# Editing a minibinder against catechol 2,3-dioxygenase

A tryptophan, with the largest side chain of any standard amino acid, sits between a glycine and a proline in a loop of the target, catechol 2,3-dioxygenase from Alphaproteobacteria. The binder set against this protein was a helical design of 67 residues.

Target sequence: MSDEVFGAPPKTGWARLVCELVVGDVETSLHFWTALLGFAVAYRRPEEGFVYLERPEGAQIMLCRRNGRWETAALERPHGRGVMFQLYVDSLAPVAEALAAAGWPLYAGPREVWRRHGDREGGAREIFVLDPDGYLVMVAESLGERPLTDGSG

Starting binder: DIDGYPIDVLRLMLEPLELQEAYAEEYLAENGDDGSEDTEEYEEELAYVRERIVDVEQKLAEKEEEQ

This is the structural model for those sequences.
């Protein structure tokens, strides 16, 4: 049997956990996730309303047209209630710039946070955005680590 | 074909923000004098969320008058 049934694999290799998002309009969601969030299409099956997306850092996600399957409750917007997607990228600036150029509002941020890991802190710059169906995404860039400081102003 | 989506996203933000506001208000009404780190965090969150709600409502009102 040929392995070509599914089209081109993601360039970073298959992720072990990949979320499949049911969306209202595949082309609208595709624009958001590619043009604004910087994913690229690995492969798609347009007749099924299915798209497999990847980023250079290895994040992978699927979009699929609503078809009444796999729904565990009435599907109302905002979608993804109780879930936040946390997307770490090498550089936040292109995403923030694309969102701003499109006039796409942020849900929250930008913000900078530092979290303790033992005797060090790890930092991130974060923005939060809703996709067209209301899926909540944090897009973050790591700021590295630093030693803990105490008593500074 | 995507010109209306930023307005749609603003509309989608209101209910989550209002739920977040209500949760923080209820927590603070029940625990507001206990001095905990959680109480301080909810106070900061409530102030932020209220500001976001006002900003979103203002932007929606402006956009809806244009239609």
């Amino acid at each position: 049997m040929s392995d070509e049934v599914f089209g081109a694999p993601p360039k970073t290799g298959w992720a072990r956990l990949v979320c499949e998002l049911v969306v209202g309009d595949v082309e609208t969601s595709l624009h958001f996730w590619t043009a604004l969030l910087g994913f690229a299409v690995a492969y798609r099956r347009p007749e099924e309303g299915f798209v497999y997306l990847e980023r250079p850092e290895g994040a992978q996600i699927m979009l699929c047209r609503r078809n009444g399957r796999w729904e565990t409750a009435a599907l109302e917007r905002p979608h993804g209630r109780g879930v936040m997607f946390q997307l770490y990228v090498d550089s936040l600036a292109p995403v923030a710039e694309a969102l701003a150029a499109a006039g796409w509002p942020l849900y929250a941020g930008p913000r900078e946070v530092w979290r303790r890991h033992g005797d060090r802190e790890g930092g991130a710059r974060e923005i939060f955005v809703l996709d067209p169906d209301g899926y909540l995404v944090m897009v973050a860039e790591s700021l590295g680590e630093r030693p803990l400081t105490d008593g500074s102003g | 074909d995507i010109d209306g989506y930023p307005i749609d996203v603003l509309r989608l933000m209101l209910e989550p923000l209002e739920l977040q506001e209500a949760y923080a208000e209820e927590y603070l009404a029940e625990n507001g004098d206990d001095g905990s780190e959680d109480t301080e965090e909810y106070e900061e969150e409530l102030a932020y969320v209220r500001e976001r709600i006002v900003d979103v409502e203002q932007k929606l009102a402006e956009k809806e008058e244009e239609q």

All structures and all verdicts on binding here came from computation, and none from experiment. At each step, a script made one or more edits to the parent, meaning the best design so far, and the result was compared with that parent. The starting design could not be placed on the target with confidence.

## Step 1: Binder positions 6 and 10

The first step changed proline 6 to tyrosine and leucine 10 to isoleucine, both in the binder's first helix. With the parent's placement uncertain, neither old residue had a known partner.

The modelled interface deteriorated, and the edits were dropped. The variant had no reliable placement either, so contacts could not explain the result or assign it to one edit.

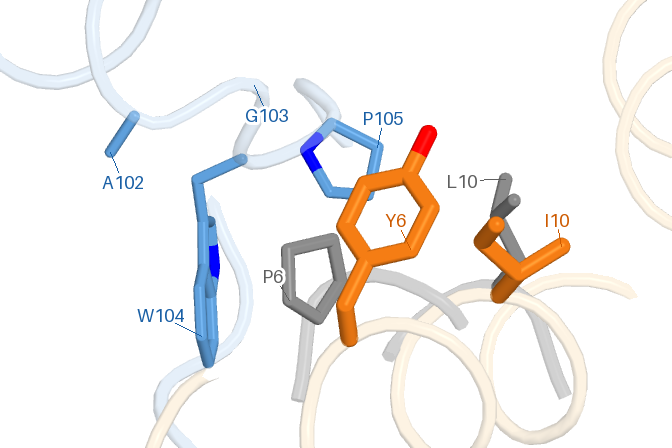
Proline 6 to tyrosine and leucine 10 to isoleucine near the target's Trp104 and Pro105, with old side chains in gray, new ones in orange and target residues in blue. Only one of the repeated predictions is pictured each time, with dashes for its possible hydrogen bonds; the discussion ignores those that don't recur across predictions.

## Step 2: Binder position 2

Near the start of the first helix, the edit was isoleucine 2 to leucine. Ile2 had no dependable contacts.

This swap was expected to hurt and was not kept. The two side chains differ only in where they branch, and the binder's position remained too uncertain to say why that mattered.

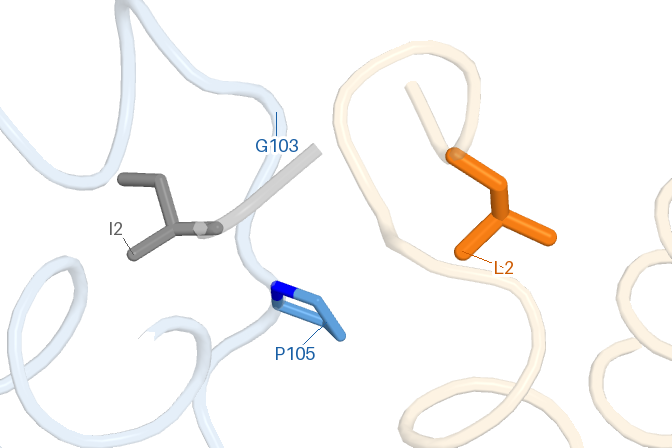
Isoleucine 2 to leucine, with the old binder laid onto the new pose, near the target's Gly103 and Pro105.

## Step 3: Binder position 52

In the second helix, arginine 52 to aspartate replaced a long, positive side chain with a short, negative one. What Arg52 touched could not yet be established.

The modelled interface deteriorated, so the starting design remained the parent. Again there was no trustworthy arrangement from which to read a cause.

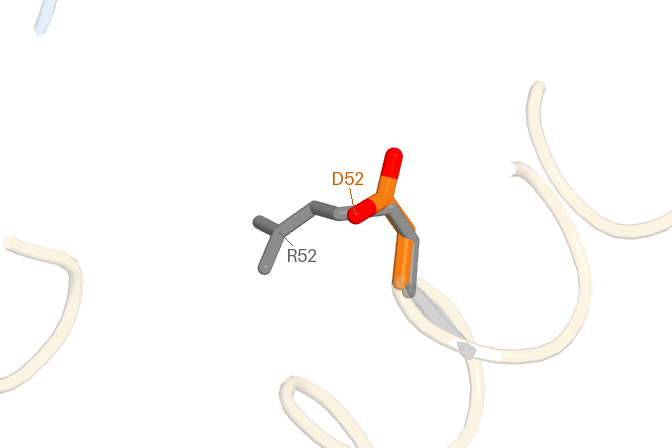
Arginine 52 to aspartate, with the old binder laid onto the new pose and no target residue close enough to draw.

## Step 4: Binder position 6

This step changed proline 6 to isoleucine. Like the rest of the parent, Pro6 had no settled place on the target.

The modelled interface improved, and the variant became the parent. The binder now took up a well-defined position, with Ile6 against the target's Gly103, Trp104 and Pro105. Proline lacks the backbone NH that helices use for hydrogen bonding, so removing it may have steadied the helix. Yet tyrosine here had not helped when paired with the edit at position 10, which suggested that a compact, nonpolar shape also mattered.

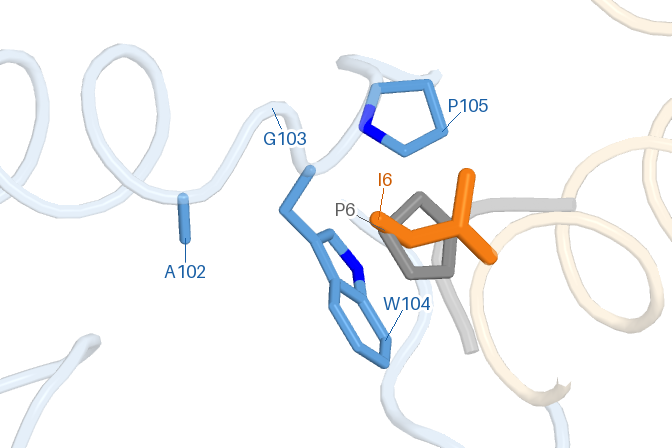
Proline 6 to isoleucine beside the target's Gly103, Trp104 and Pro105.

## Step 5: Binder position 9

One helical turn further along came valine 9 to threonine. Val9 had rested against the target's Trp104.

The edit was expected to hurt, and valine stayed. Thr9 still met Trp104 and also reached the target's Pro105, so the contacts alone did not explain the decline. Threonine resembles valine with a hydroxyl in place of a methyl group, and putting that polar group against nonpolar rings may have carried a cost in this parent.

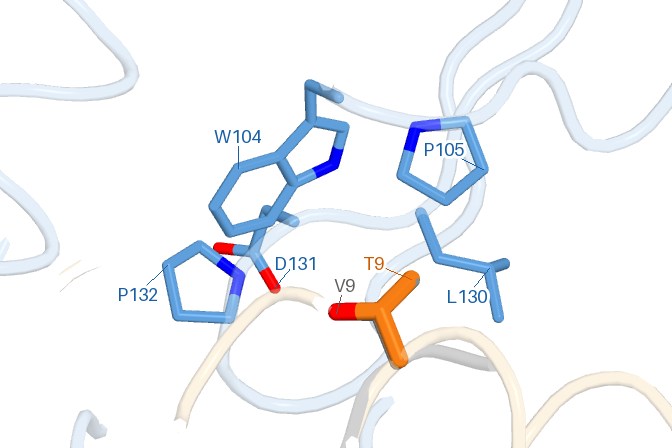
Valine 9 to threonine, shown with the target's Trp104, Pro105 and Leu130.

## Step 6: Binder positions 2, 8 and 9

Three edits came together: isoleucine 2 to leucine, aspartate 8 to asparagine and valine 9 to threonine. Ile2 and Val9 had touched the target's Trp104, while Asp8 had formed a salt bridge, a pairing of opposite charges, with the target's Arg77.

The modelled interface deteriorated, and the set was discarded. Leu2 and Thr9 kept hold of Trp104 and added the target's Ala102 and Pro105, respectively, but uncharged Asn8 had no lasting partner. Losing the salt bridge was a plausible cost, although each of the other edits had already fared worse alone.

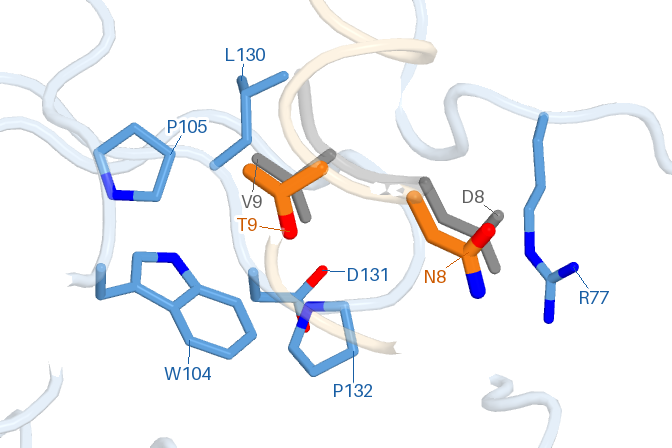
Valine 9 to threonine and aspartate 8 to asparagine, shown with the target's Arg77, Trp104 and Pro105.

## Step 7: Binder positions 5, 6 and 8

The edits were tyrosine 5 to leucine, isoleucine 6 to methionine and aspartate 8 to tyrosine. Tyr5 had hydrogen-bonded to the target's Asp25 and Thr28 and leaned on its Thr28 and Trp104. Ile6 had covered the target's Gly103 to Pro105, and Asp8 had paired with its Arg77.

Together they were expected to hurt badly, and none was retained. The binder lost its defined position. Disturbing several neighboring contacts at once probably overwhelmed the interface, but no single edit could be blamed.

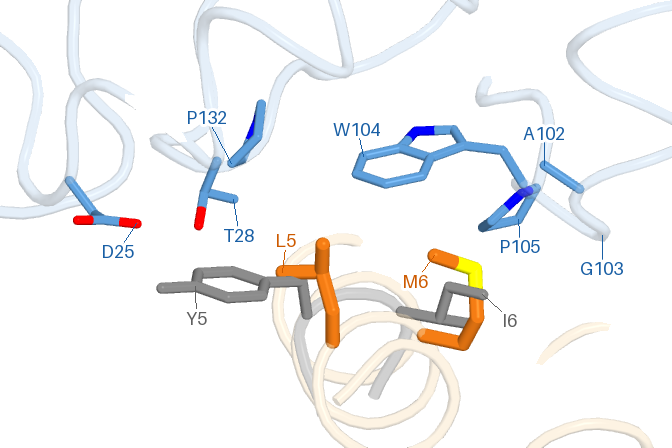
Tyrosine 5 to leucine and isoleucine 6 to methionine, shown with the target's Asp25, Thr28 and Trp104.

## Step 8: Binder positions 5, 13 and 20

This step combined tyrosine 5 to phenylalanine, methionine 13 to valine and glutamine 20 to methionine. Tyr5 had contacted the target's Asp25, Thr28 and Trp104. Met13 had nestled among the target's Pro105, Leu106, Tyr107 and Leu130, whereas Gln20 had only grazed Tyr107.

The modelled interface deteriorated sharply, leaving the parent unchanged. The variant could not be placed reliably. Phenylalanine lacks tyrosine's hydroxyl, and valine may have been too short to fill methionine's place, though these effects were not separated.

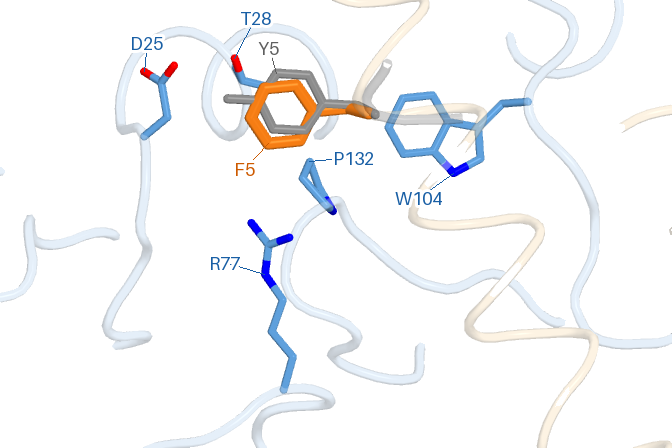
Tyrosine 5 to phenylalanine, shown with the target's Asp25, Thr28 and Trp104.

## Step 9: Binder position 5

Tyrosine 5 to serine removed the ring that had lain against the target's Thr28 and Trp104, along with its reach to Asp25.

The modelled interface held about level, and the parent was retained. Ser5 touched only Trp104. Elsewhere, the binder's Val9 gained contact with the target's Pro105 and its Gln20 hydrogen-bonded to the target's Tyr107, while its Tyr48 lost a bond to the backbone of the target's Gly109. Tyr5's hydrogen bonds thus appeared dispensable, perhaps because a small residue let the binder settle differently.

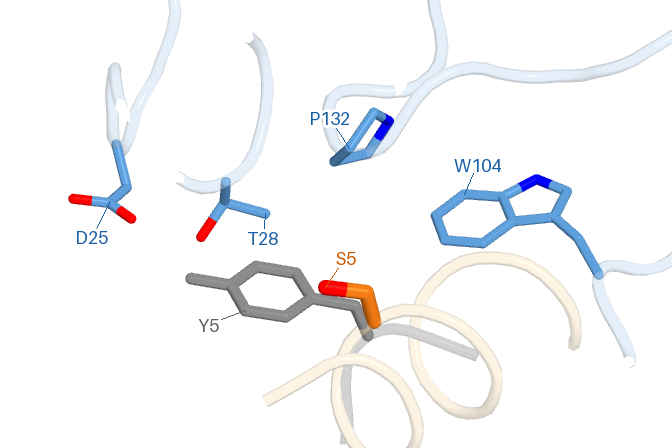
Tyrosine 5 to serine, shown with the target's Asp25, Thr28 and Trp104.

## Step 10: Binder positions 8 and 16

Aspartate 8 to tyrosine was paired with proline 16 to tryptophan. Asp8 had made the salt bridge to the target's Arg77, and Pro16 had sat against the target's Tyr107.

The pair was expected to hurt and was set aside. The binder's placement became uncertain again. Either large ring might have crowded the interface, and the charge pairing was also removed, so the cause stayed open.

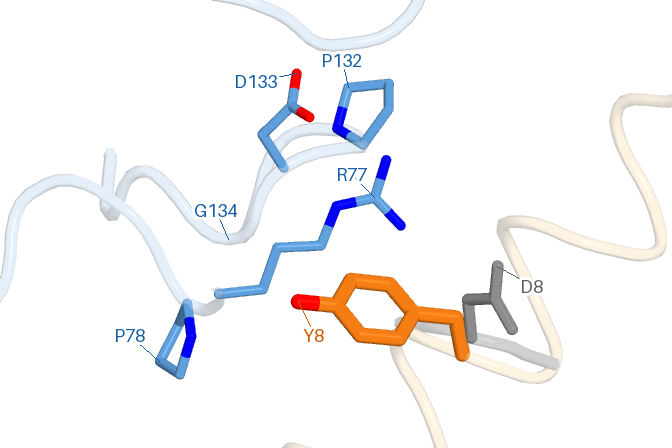
Aspartate 8 to tyrosine, shown with the target's Arg77, Pro78 and Asp133.

## Step 11: Binder positions 5, 13 and 52

Next came tyrosine 5 to lysine, methionine 13 to tyrosine and arginine 52 to asparagine. Tyr5 had engaged the target's Asp25, Thr28 and Trp104, and Met13 its Pro105 to Tyr107 and Leu130. Arg52 had hydrogen-bonded to the backbone of the target's Leu106 and Tyr107.

The modelled interface deteriorated, and the edits were rejected. No dependable arrangement emerged. A rigid ring may have fitted poorly where flexible methionine had been, and asparagine may have lacked arginine's reach, but lysine could also have contributed.

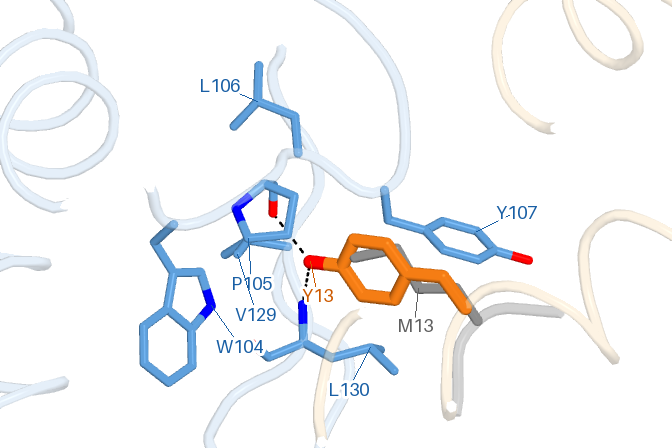
Methionine 13 to tyrosine, shown with the target's Pro105, Leu106, Tyr107 and Leu130.

## Step 12: Binder positions 5 and 15

The edits were tyrosine 5 to alanine and glutamate 15 to valine. Tyr5 still had its contacts with the target's Asp25, Thr28 and Trp104, while Glu15 had no persistent partner.

This combination was expected to help and became the parent. Ala5 touched Trp104, and Val15 met the target's Pro78. The binder's Val9 and Leu12 gained contacts with the target's Pro105 and Asp133, respectively, while Tyr48 lost its bond to the target's Gly109. Alanine favors helices and valine offered a nonpolar surface to a proline ring, so either edit could have supplied the gain.

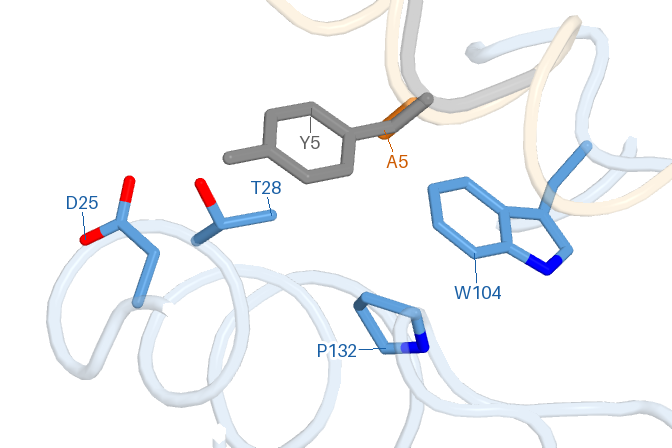
Tyrosine 5 to alanine, shown with the target's Asp25, Thr28 and Trp104.

## Step 13: Binder position 12

Leucine 12 to aspartate put a negative charge in the first helix. Leu12 had lain against the target's Arg77, Pro78 and Asp133.

The modelled interface improved, and the edit was carried forward. Asp12 kept contact with Arg77 and Pro78 and formed a salt bridge with Arg77, while the binder's Asp8 lost its own. The charge pairing had moved one turn along the helix, where the geometry presumably suited it better.

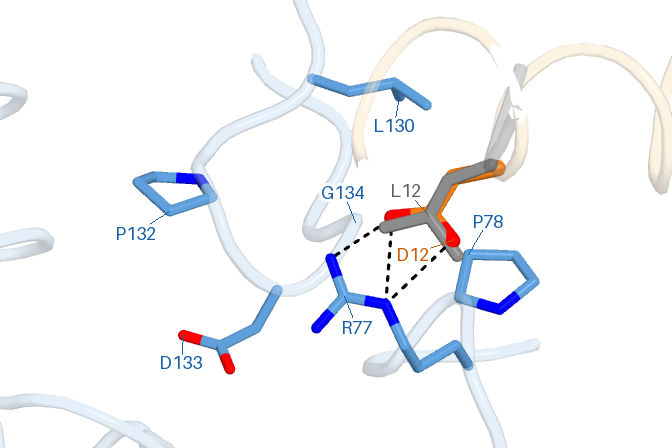
Leucine 12 to aspartate, shown with the target's Arg77, Pro78 and Asp133.

## Step 14: Binder positions 9, 16 and 17

This step joined valine 9 to threonine, proline 16 to glycine and leucine 17 to histidine. Val9 had touched the target's Trp104, and both Pro16 and Leu17 its Tyr107.

The trio was expected to help, and all were kept. Thr9 stayed on Trp104 and Gly16 only brushed Tyr107, but His17 both lay against Tyr107 and hydrogen-bonded to its backbone. The binder's Tyr48 regained its bond to the target's Gly109, and Ile6 lost touch with the target's Pro105. Histidine's new bond was a plausible source of the gain, though it was never tested alone. Threonine had hurt earlier and may simply have been carried along.

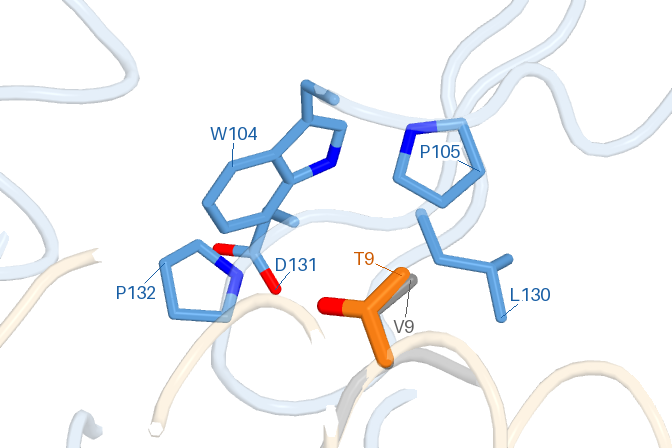
Valine 9 to threonine, shown with the target's Trp104, Pro105 and Leu130.

## Step 15: Binder position 48

In the second helix, the edit was tyrosine 48 to arginine. Tyr48 had rested on the target's Ala108 and hydrogen-bonded to the backbone of its Gly109.

The modelled interface deteriorated, so tyrosine stayed. Arg48 found no stable partner. The binder's Arg52 gained contact with Ala108 but lost its backbone bonds to the target's Leu106 and Tyr107, and Asp8 slipped off the target's Arg77. Since earlier variants had lost the Gly109 bond without harm, this wider disruption seemed the likelier cause.

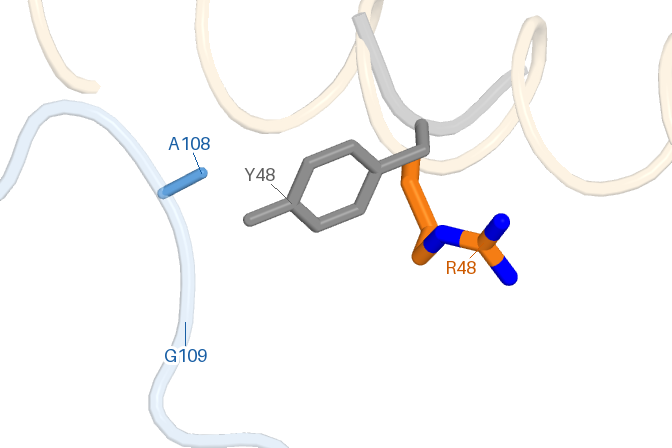
Tyrosine 48 to arginine beside the target's Ala108 and Gly109.

## Step 16: Binder positions 2, 3 and 8

The edits were isoleucine 2 to leucine, aspartate 3 to leucine and aspartate 8 to arginine. Ile2 had touched the target's Trp104, Asp3 had no regular partner, and Asp8 had lain against the target's Arg77 without a salt bridge.

The modelled interface improved, and the variant became the parent. Leu2 stayed on Trp104, Leu3 made no lasting contact, and Arg8 lay against Arg77 despite their like charges. These contacts did not explain the gain. Asp12 may have offset the repulsion, but no individual edit could be credited.

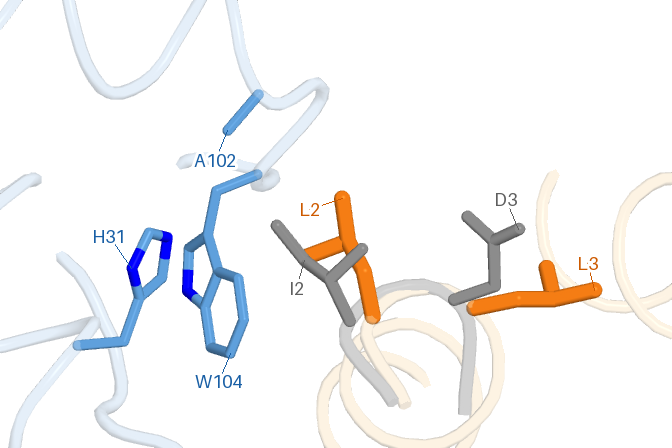
Isoleucine 2 to leucine and aspartate 3 to leucine, shown with the target's His31, Ala102 and Trp104.

## The resulting design

The design from step 16 was the best overall, carrying the edits of steps 4, 12, 13, 14 and 16. Its modelled interface was far better than the starting one and was predicted with confidence.

Final binder: DLLGAIIRTLRDMLVGHELQEAYAEEYLAENGDDGSEDTEEYEEELAYVRERIVDVEQKLAEKEEEQ

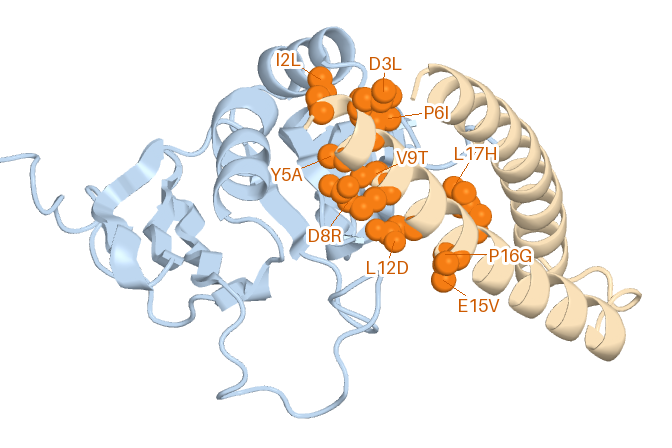
The final complex, with the target in pale blue, the binder in pale orange and side chains that differ from the start as orange spheres.

## What this target wants from a binder

The predictions favored a helix that surrounded the target's Trp104 with small or aliphatic side chains, here Leu2, Ala5, Ile6 and Thr9. Isoleucine at position 6 had the clearest support, while valine beat threonine at position 9 in the only direct comparison. The binder's Leu10 and Met13 continued this surface over the target's Pro105, with Met13 also reaching its Tyr107 and Leu130.

Beside the target's Arg77 and Pro78, the models preferred an acidic residue at binder position 12 and accommodated a nonpolar one at 15. Along the target's Leu106 to Gly109, they favored side chains able to hydrogen-bond to the backbone: the binder's His17, Tyr48 and Arg52.

The predictions argued against proline at binder position 6, arginine at 48 and shortening Arg52. More tentatively, because these edits came only in combinations, they discouraged replacing Met13, placing bulky rings at 8 or 16, and putting leucine, phenylalanine or lysine at 5.